Mutating a helical minibinder against an F420-dependent oxidoreductase

The target was a TIGR03560 family F420-dependent LLM class oxidoreductase from Actinomycetota, or possibly one domain of it: MRLAFKTKPEHIGWDHMLATWQELDADERYDSAWTFDHFYPIYGGDDGSCLESWVTLGALAQATTRIRVGSMVNAAPYRHPGLFAAMASTLDIVSCGRLELGLGCGWNLNEAGAYGIDIGSVKDRQDRFSEYLQCVRSLLSEPVTDFAGRFYTLTGARNEPKGPQQPAPPIVIGGTGPKRTLPLVAQHADHWNYPGVPVAGGPAEGLRAGLDRLAECCDEIGRDPAEIVSSTHIFYSPAEPLDGPVAEASALRDAGLDIAILYPSDAGYTPESVHDAADAFEHLLGD

The starting binder had 88 residues in four helices: MSDSELVELAEELLEDLEALMEEPDPDSDELRELESEFLDAVQEYIENDDDSDEELDEKMEEIMQRALKAFKAYSERSYHMFIFYFFY

Folding the sequences together gives this model.
């Protein structure tokens, strides 16, 4: 099992976030670092601060040298697929091939409504996301893209330069929907993020069920399910012992989890404390 | 289940969840079971291939937004991160 870290870009100062990512970069036990794509805080009071995902990620990618970088996840309705592909190719170059592309269908009507961004109806979001993935994948890998859908039209579209990751940076998709979401993971993703859906047997049972369904989706299209890595958030409070989070990660590892993403509840941690967190999980890391 | 039946089920389950979350020390197994059933109903609605019904879509959106608000308020009292499970 590999270790990752996700920093909430809400209710945090830039210097704190920067220092945290530099400490993560210096600790080889962390494989990747993550932010999220929202305009308003989503955990704390929504009248507080939230750093913008792509400008932040660009600066953090430049300030680090080893760690993989991404946003888990980008909301597809917030950026046209042409703009997104251009930003992704450019950031893949700037990061020297360390970019991972987290993508989702969007859900936050509070901030989207405030900005006049239409994220579509509940059912339309899935159809729109399917088109978005096809557009972005083609723009990242092909010299010319033609697409004609309900939501997007691309006519002789080009996206140059391409990044160093071929055919594209790894795509991350989250969710557990067995009829739409997991088939999209099988078709488009290199990394599946399990959101930790509550089930009677706990998150490890939910992970196993999701992995089994994902393998079926892969088999239906002739894909090897071993090509897709799995991750989930391991939530912890900076003020509390890590024993509970470590036990949860151990159960998830036994259930087949590839990546544990440490996710503190708030910015109440020091940047240096990421090393103590990695110490607590170290016995779970590796093959 | 039909989309109309799923909207009715999701609303009923959310009412039960809201009531349970208002209790001073809710049964964690009961809460987890209700959350799982609610999420399944919403996920099934989202993933059904049926043609969009604007009125049902608006009603399901209203249920989902009410759930987000309720779970955010509950998570402030407990370490509970339910709120974002639907929306990847």
């Amino acid at each position: 099992m590999r270790l990752a870290f996700k920093t909430k870009p809400e209710h945090i100062g830039w210097d704190h976030m920067l220092a945290t990512w530099q400490e993560l970069d210096a600790d080889e036990r962390y494989d990747s670092a993550w932010t999220f794509d929202h305009f308003y805080p989503i955990y704390g009071g929504d009248d507080g601060s939230c750093l913008e995902s792509w400008v932040t990620l660009g600066a953090l990618a430049q300030a680090t040298t080893r760690i993989r970088v991404g946003s888990m996840v980008n909301a597809a309705p917030y950026r046209h697929p042409g703009l997104f592909a251009a930003m992704a190719s450019t950031l893949d170059i700037v990061s020297c091939g360390r970019l991972e592309l987290g993508l989702g269908c969007g859900w936050n009507l509070n901030e989207a409504g405030a900005y006049g961004i239409d994220i579509g109806s509940v059912k339309d979001r899935q159809d729109r996301f399917s088109e978005y993935l096809q557009c972005v994948r083609s723009l990242l890998s092909e010299p010319v893209t033609d697409f004609a859908g309900r939501f997007y039209t691309l006519t002789g579209a080009r996206n140059e330069p391409k990044g160093p990751q071929q055919p594209a940076p790894p795509i991350v998709i989250g969710g557990t929907g067995p009829k739409r979401t997991l088939p999209l993971v099988a078709q488009h993703a290199d990394h599946w993020n399990y959101p930790g859906v509550p089930v009677a047997g706990g998150p490890a049972e939910g992970l196993r069920a999701g992995l089994d369904r994902l393998a079926e989706c892969c088999d239906e299209i002739g894909r090897d399910p071993a090509e897709i890595v799995s991750s989930t958030h391991i939530f912890y409070s900076p003020a509390e012992p890590l024993d509970g989070p470590v036990a949860e990660a151990s159960a998830l590892r036994d259930a087949g989890l590839d990546i544990a993403i440490l996710y503190p509840s708030d910015a109440g941690y020091t940047p240096e404390s990421v090393h103590d967190a990695a110490d607590a999980f170290e016995h779970l890391l590796g093959d | 289940m039909s989309d109309s039946e799923l909207v009715e089920l999701a609303e009923e389950l959310l009412e039960d969840l809201e009531a349970l979350m208002e209790e001073p020390d809710p049964d964690s197994d009961e809460l987890r079971e209700l959350e799982s059933e609610f999420l399944d109903a919403v996920q099934e609605y989202i993933e059904n291939d049926d043609d969009s019904d604007e009125e049902l879509d608006e009603k399901m959106e209203e249920i989902m937004q009410r759930a987000l608000k309720a779970f955010k308020a509950y998570s402030e009292r407990s370490y509970h991160m339910f709120i974002f499970y639907f929306f990847y």

The site offered hydrophobic surfaces at target Val122, Pro198, Tyr43 and Trp107, positive charges at Lys123 and Arg125, and accessible loop backbone around Gly177 and Lys179. Every structure and binding effect described here came from computation, and none is a laboratory result. Each step mutated the best binder so far, called the parent sequence.

1. The mutation p.Tyr79Trp was predicted to be harmless but brought no gain, so the parent sequence stayed. In binder helix 4, tyrosine had rested against target Tyr236 and Ser265. Tryptophan kept both and added Ser237, while binder Tyr85 lost some packing. There seemed to be room for a larger ring, but no net reward.

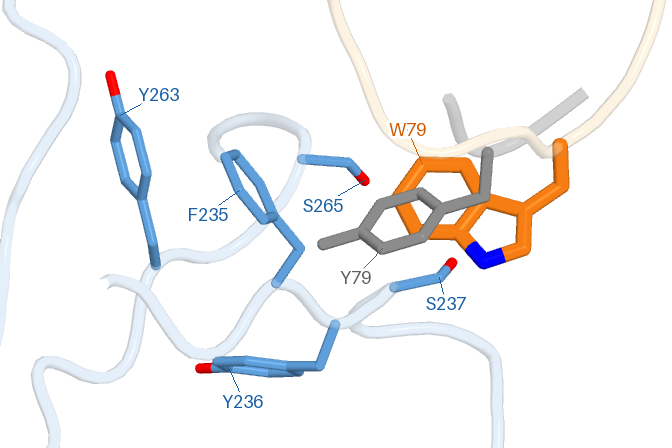
The p.Tyr79Trp site, with the old side chain gray, the new one orange, and target residues including Tyr236, Ser237 and Ser265 blue. Dashes in these pictures mark polar contacts in a single prediction; the discussion ignores those that don't recur across predictions.

2. Together, p.Asp50Thr, p.Asp57Gln, p.Lys72Leu and p.Phe84Leu ranked worse and were dropped. Binder Thr50, in a loop, and Gln57, in helix 3, gained hydrogen bonds to target Lys123 and Ser121, respectively. However, binder Leu72 could not reproduce lysine's bond to the target Gly44 backbone, and Leu84 gave up phenylalanine's packing with target Ile42, Tyr43 and Trp107. Those losses may have outweighed the new bonds.

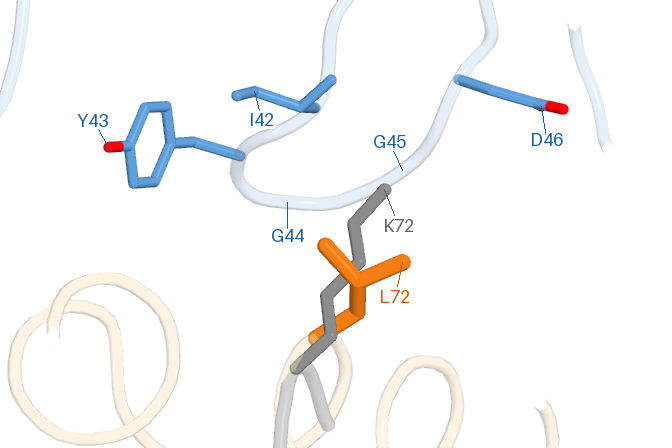
The p.Lys72Leu mutation beside target Ile42, Tyr43 and Gly44.

3. The mutation p.Tyr45Asn was predicted to diminish binding and was not kept. From binder helix 2, the tyrosine ring had covered target Val122 and Lys123, whereas asparagine only grazed Lys123. A short polar side chain was probably a poor match for valine and the hydrocarbon stem of lysine.

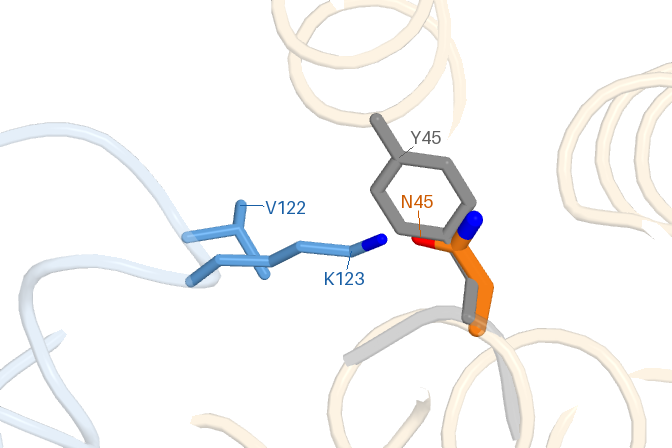
The p.Tyr45Asn mutation with target Val122 and Lys123.

4. With p.Tyr85His, the ranking was essentially unchanged, and the parent sequence stood. Tyrosine in binder helix 4 had lain along target Pro195 to Pro198 and hydrogen-bonded to the Gly196 backbone. Histidine found no consistent partner, which suggests that those contacts had contributed little overall.

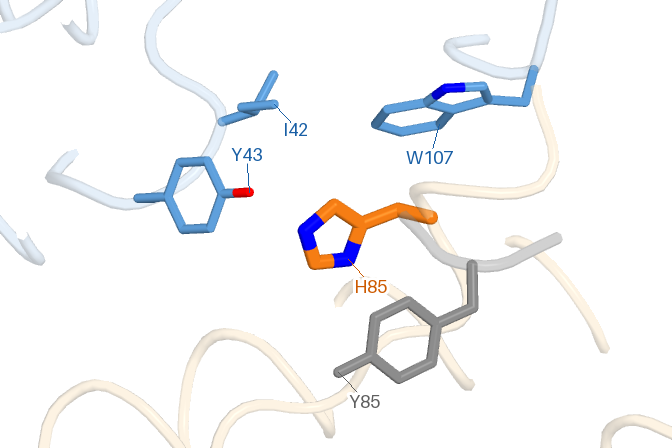
The p.Tyr85His mutation, with the old binder overlaid on the new pose and target Ile42, Tyr43 and Trp107 drawn.

5. The mutation p.Tyr79Met was predicted to be neutral and was not adopted. Methionine gave up the ring's contacts with target Tyr236 and Ser265 and only brushed Ser237 and Glu240. Taken with step 1, this implied that binder position 79 mattered little in this pose.

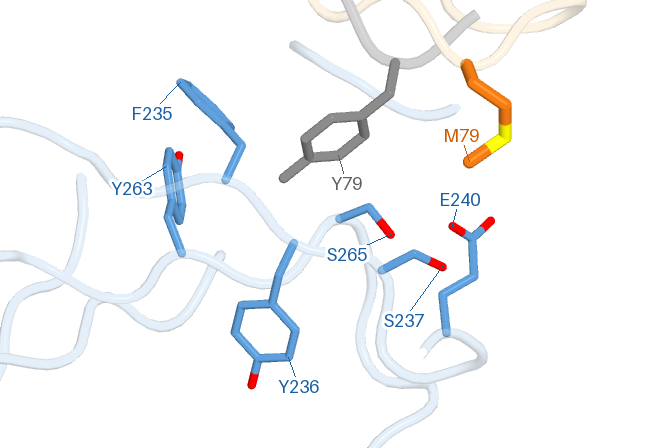
The p.Tyr79Met mutation near target Tyr236, Ser237, Glu240 and Ser265.

6. The mutation p.Ser52Phe gave a predicted gain and entered the parent sequence. Serine, in the binder loop between helices 2 and 3, had hardly reached target Lys123, while phenylalanine lay against both Ser121 and Lys123. Nearby, binder Asn48 gained a backbone hydrogen bond to target Lys123, and binder Asp57 gained packing and a hydrogen bond with target Val122. The ring plausibly helped seat this whole region, in addition to covering more surface itself.

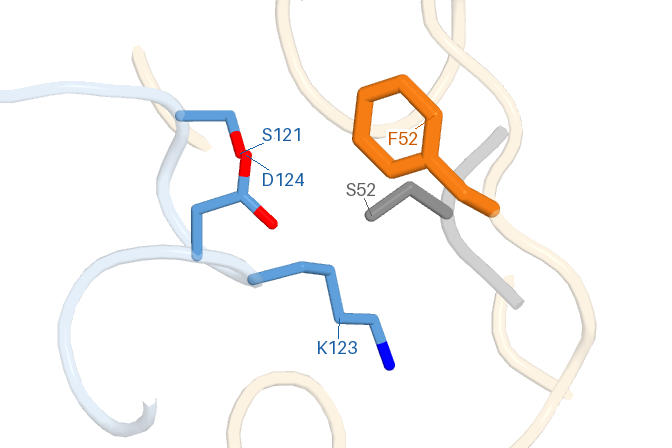
The p.Ser52Phe mutation with target Ser121, Lys123 and Asp124.

7. Combining p.Ile46Val, p.Glu47Lys, p.Asp57Ser and p.Tyr79Glu produced a large predicted loss, and the set was discarded. Binder Val46 lost isoleucine's contact with target Val122. Binder Glu47 had hydrogen-bonded to the backbone of target Lys179, Arg180 and Thr181, a role that suits a carboxylate, and lysine managed only a backbone bond to Lys179. Binder Ser57 lost aspartate's bonds to target Val122 and Lys123, while binder Glu79 sat near the similarly negative target Glu240. The binder also moved, and the damage could not be assigned to one mutation.

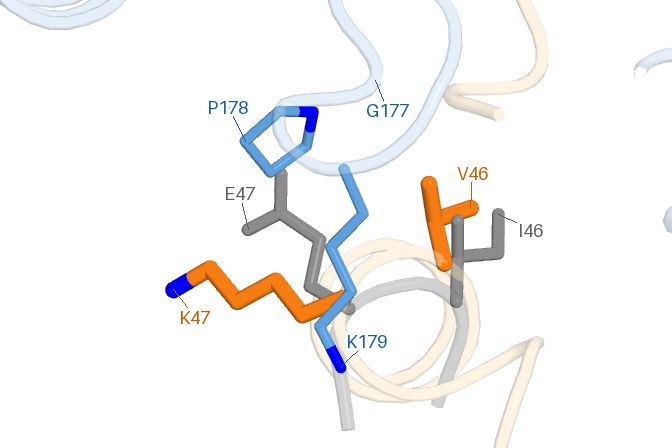
The p.Glu47Lys and p.Ile46Val mutations near target Gly177, Pro178 and Lys179, with the old binder overlaid on the new pose.

8. The set p.Tyr45His, p.Met81Ser and p.Tyr85Gln ranked far worse and was rejected. Binder His45 kept a backbone hydrogen bond to target Lys123 but lost tyrosine's packing there and on Val122. Binder Phe52 and Asp57 also lost contacts in that region. In binder helix 4, Ser81 skimmed the surface and Gln85 met target Val197, each replacing a residue with little or no contact. Position 45 was a reasonable suspect given step 3, although it was not tested alone here.

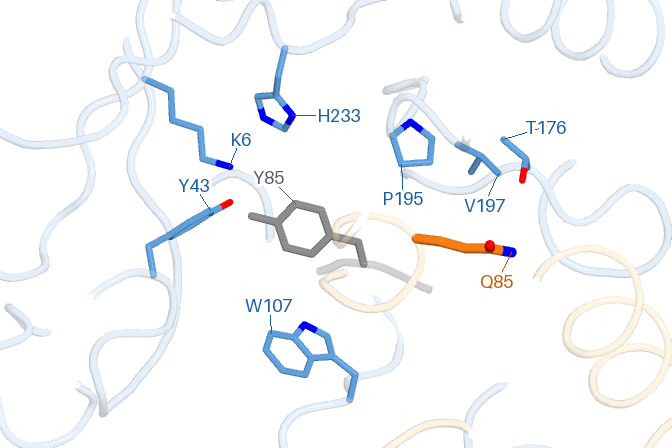
The p.Tyr85Gln mutation with target residues including Thr176, Pro195 and Val197.

9. The mutation p.Asp57Glu was predicted to be very harmful, so aspartate stayed. Glutamate still hydrogen-bonded to the backbone of target Val122 and Lys123, but the binder was displaced and its Phe52 came away from target Ser121 and Lys123. The likely lesson is reach: keeping the same bonds with an extra methylene may have pushed neighboring residues out of place.

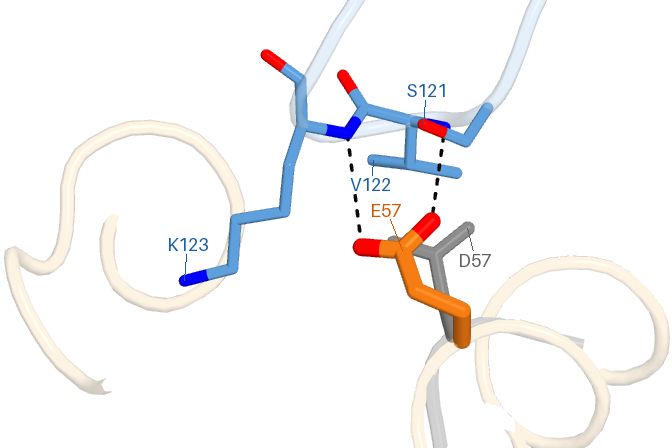
The p.Asp57Glu mutation beside target Ser121, Val122 and Lys123.

10. Together, p.Gln43Glu, p.Glu61Gln, p.Arg77Lys and p.Phe84His ranked better and formed the new parent sequence. Binder Glu43 traded contact with target Gly177 for Pro178 and Lys179, bonding to the latter's backbone. In binder helix 3, Gln61 replaced a salt bridge to target Arg125 with a hydrogen bond. Binder Lys77 reached target Phe235 and paired with Glu248, where arginine had found no lasting partner. Binder His84 met target Pro195 instead of Ile42, Tyr43 and Trp107. The binder settled differently, with its Glu76 forming a salt bridge to target Lys8. Better charge pairing along helix 4 may have helped, but the credit belonged to the group.

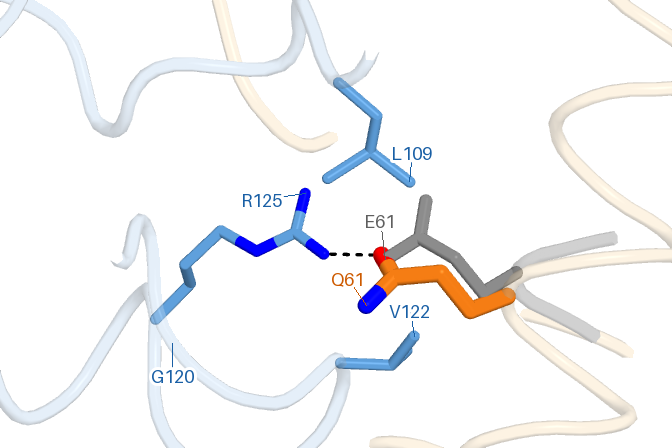
The p.Glu61Gln mutation among target Leu109, Gly120, Val122 and Arg125.

11. The combination p.Met60Glu, p.Lys72Gly, p.Tyr79Asp and p.Phe87Val was predicted to diminish binding sharply and was dropped. Binder Glu60 largely lost methionine's contact with target Val122. Binder Lys72 and Tyr79 had both engaged target Ile42 and Tyr43, and neither replacement did, with Asp79 instead facing the negative charge of target Glu240. Binder Phe87 had nestled among target Cys105, Val122, Arg125 and Gln126, whereas valine made no stable contact. Stripping several contacts at once probably explained both the loss and the accompanying movement of the binder.

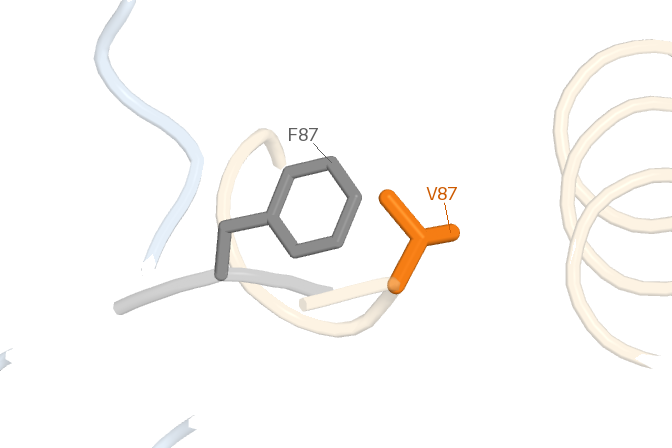
The p.Phe87Val mutation, with the old binder overlaid on the new pose and no target residue near enough to draw.

12. Introducing p.Asp57Ile, p.Tyr79Asn and p.Phe87Asn gave a large predicted loss, leaving the parent sequence unchanged. Binder Ile57 touched target Leu109 and Val122, but its hydrocarbon side chain could not make aspartate's hydrogen bonds. The binder adopted another pose, with its Asn79 bonding to target Ser237 and Pro241 and its Asn87 to target Asn193. These new polar contacts apparently did not make up for the carboxylate and two aromatic rings.

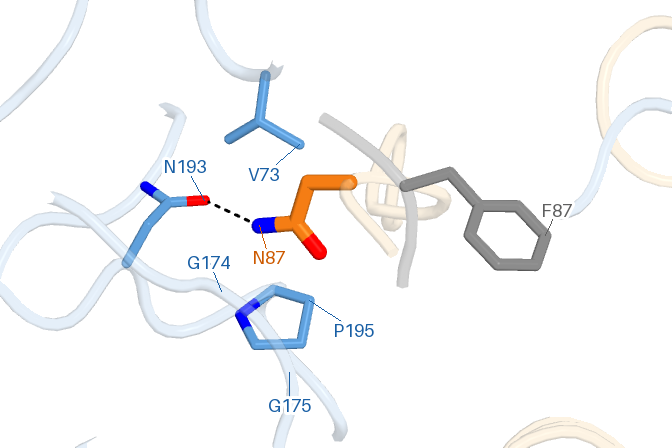
The p.Phe87Asn mutation near target Gly174, Asn193 and Pro195, with the old binder overlaid on the new pose.

13. The set p.Leu39Gln, p.Glu76Arg and p.Tyr79Trp ranked worse and was not carried forward. Binder Gln39 still met target Pro198, and binder Trp79 kept packing with target Ile42 and Tyr43, adding Trp107 but losing the hydrogen bond to Ile42. Binder Arg76 preserved its packing but put a positive charge beside target Lys8. Turning a salt bridge into a repulsion was a plausible cause, though the other mutations could have contributed.

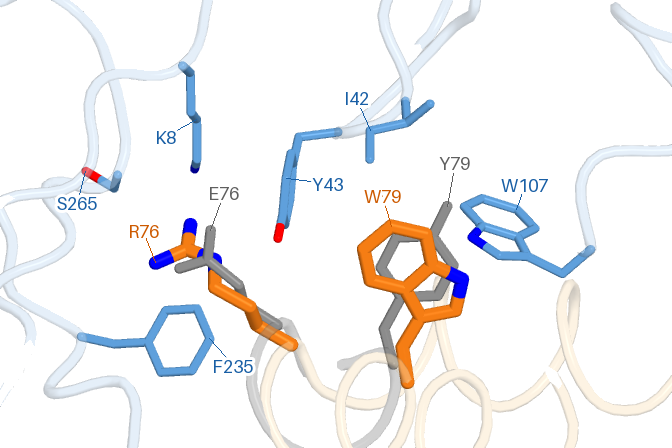
The p.Glu76Arg and p.Tyr79Trp mutations with target Lys8, Ile42, Tyr43 and Trp107.

14. The combination p.Tyr45Phe, p.Asn48Ser and p.Tyr85Lys was predicted to boost binding and became the parent sequence. Binder Phe45 retained the contacts with target Val122 and Lys123, suggesting that the hydroxyl was dispensable. In the adjoining binder loop, Ser48 hydrogen-bonded to target Lys123, as asparagine had through its backbone. Binder Lys85 exchanged tyrosine's backbone pairing with target Thr176 and Gly177 for another bond to Thr176, and lay along Pro195 and Val197. The individual contributions could not be separated.

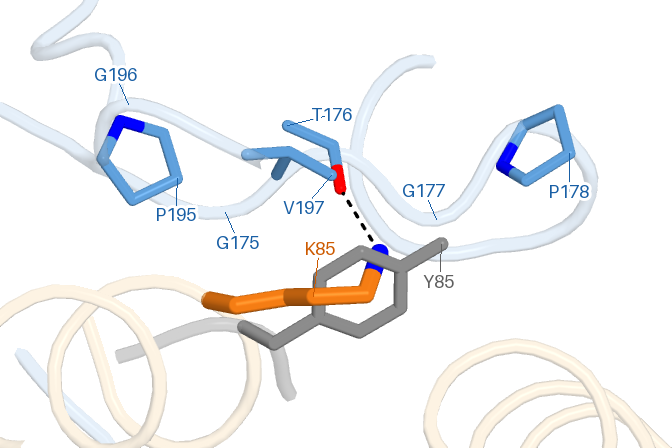
The p.Tyr85Lys mutation with target Thr176, Gly177, Pro195 and Val197.

15. The mutation p.Met81Gln was predicted to be harmful and was set aside. Methionine in binder helix 4 had covered target Val197 and Pro198, while glutamine sat against Gly196 and Val197. Binder Lys77 also lost contact with target Phe235. An amide probably suited this nonpolar patch less well than a thioether.

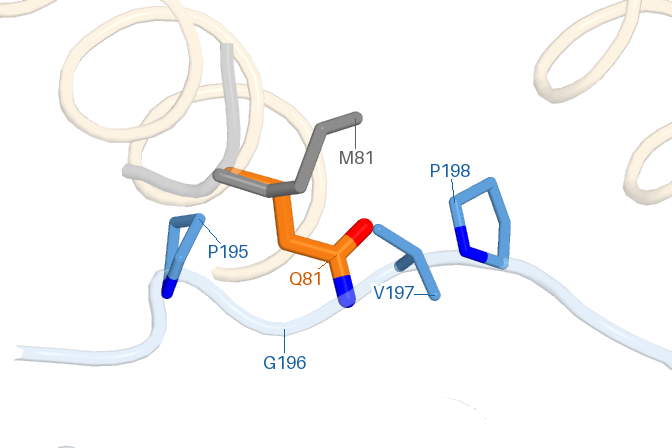
The p.Met81Gln mutation along target Pro195 to Pro198.

16. With p.Leu39Phe, the design ranked far worse, and leucine was retained. Both side chains reached target Pro198 from binder helix 2, so that contact alone did not explain the result. Binder Met81 lost its own contact with that proline, hinting that the bulkier ring disturbed a shared surface.

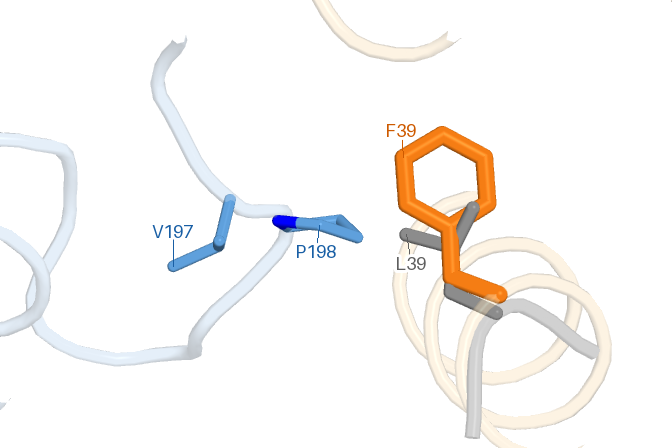
The p.Leu39Phe mutation beside target Val197 and Pro198.

The best design came from step 14 and carried p.Gln43Glu, p.Tyr45Phe, p.Asn48Ser, p.Ser52Phe, p.Glu61Gln, p.Arg77Lys, p.Phe84His and p.Tyr85Lys. It ranked far better than the start, and its interface was predicted with confidence.

Its sequence was: MSDSELVELAEELLEDLEALMEEPDPDSDELRELESEFLDAVEEFIESDDDFDEELDEKMQEIMQRALKAFKAYSEKSYHMFIHKFFY

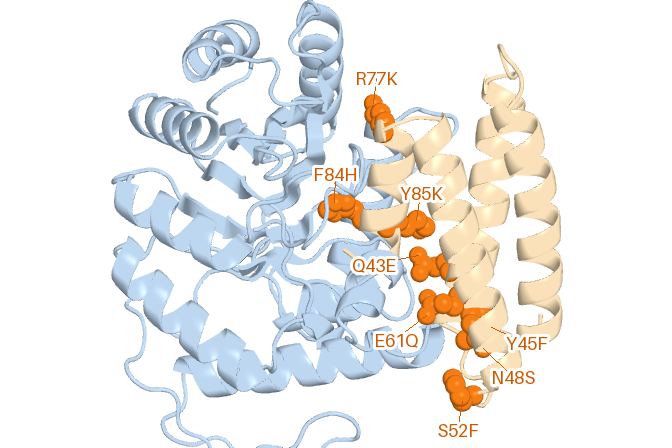
The whole final complex, with the target pale blue, the binder pale orange, and side chains that differ from the start as orange spheres.

For this target, the predictions favored a close fit around target Ser121, Val122 and Lys123. On the binder, that meant phenylalanine or tyrosine at 45, phenylalanine at 52 and the short carboxylate of aspartate at 57. Around target Val197 and Pro198, they favored the binder's moderately sized hydrophobic Leu39 and Met81. Single mutations supported the importance of each of these positions.

Less directly, grouped mutations and modelled contacts favored binder Glu47 against the target Lys179 to Thr181 backbone, and binder Glu76 and Lys77 opposite target Lys8 and Glu248. They also supported binder Lys72 and Tyr79 at target Ile42 and Tyr43, and binder Phe87 near target Trp107 and Arg125. Binder position 85 accepted varied side chains, while the early tolerance at 79 may not have survived the change in pose.

The predictions argued against smaller polar residues at binder position 45, extra length at 57, extra bulk at 39 and an amide at 81. With less certainty, they also disfavored reversing the charge at 47 or 76 and removing the ring at 87.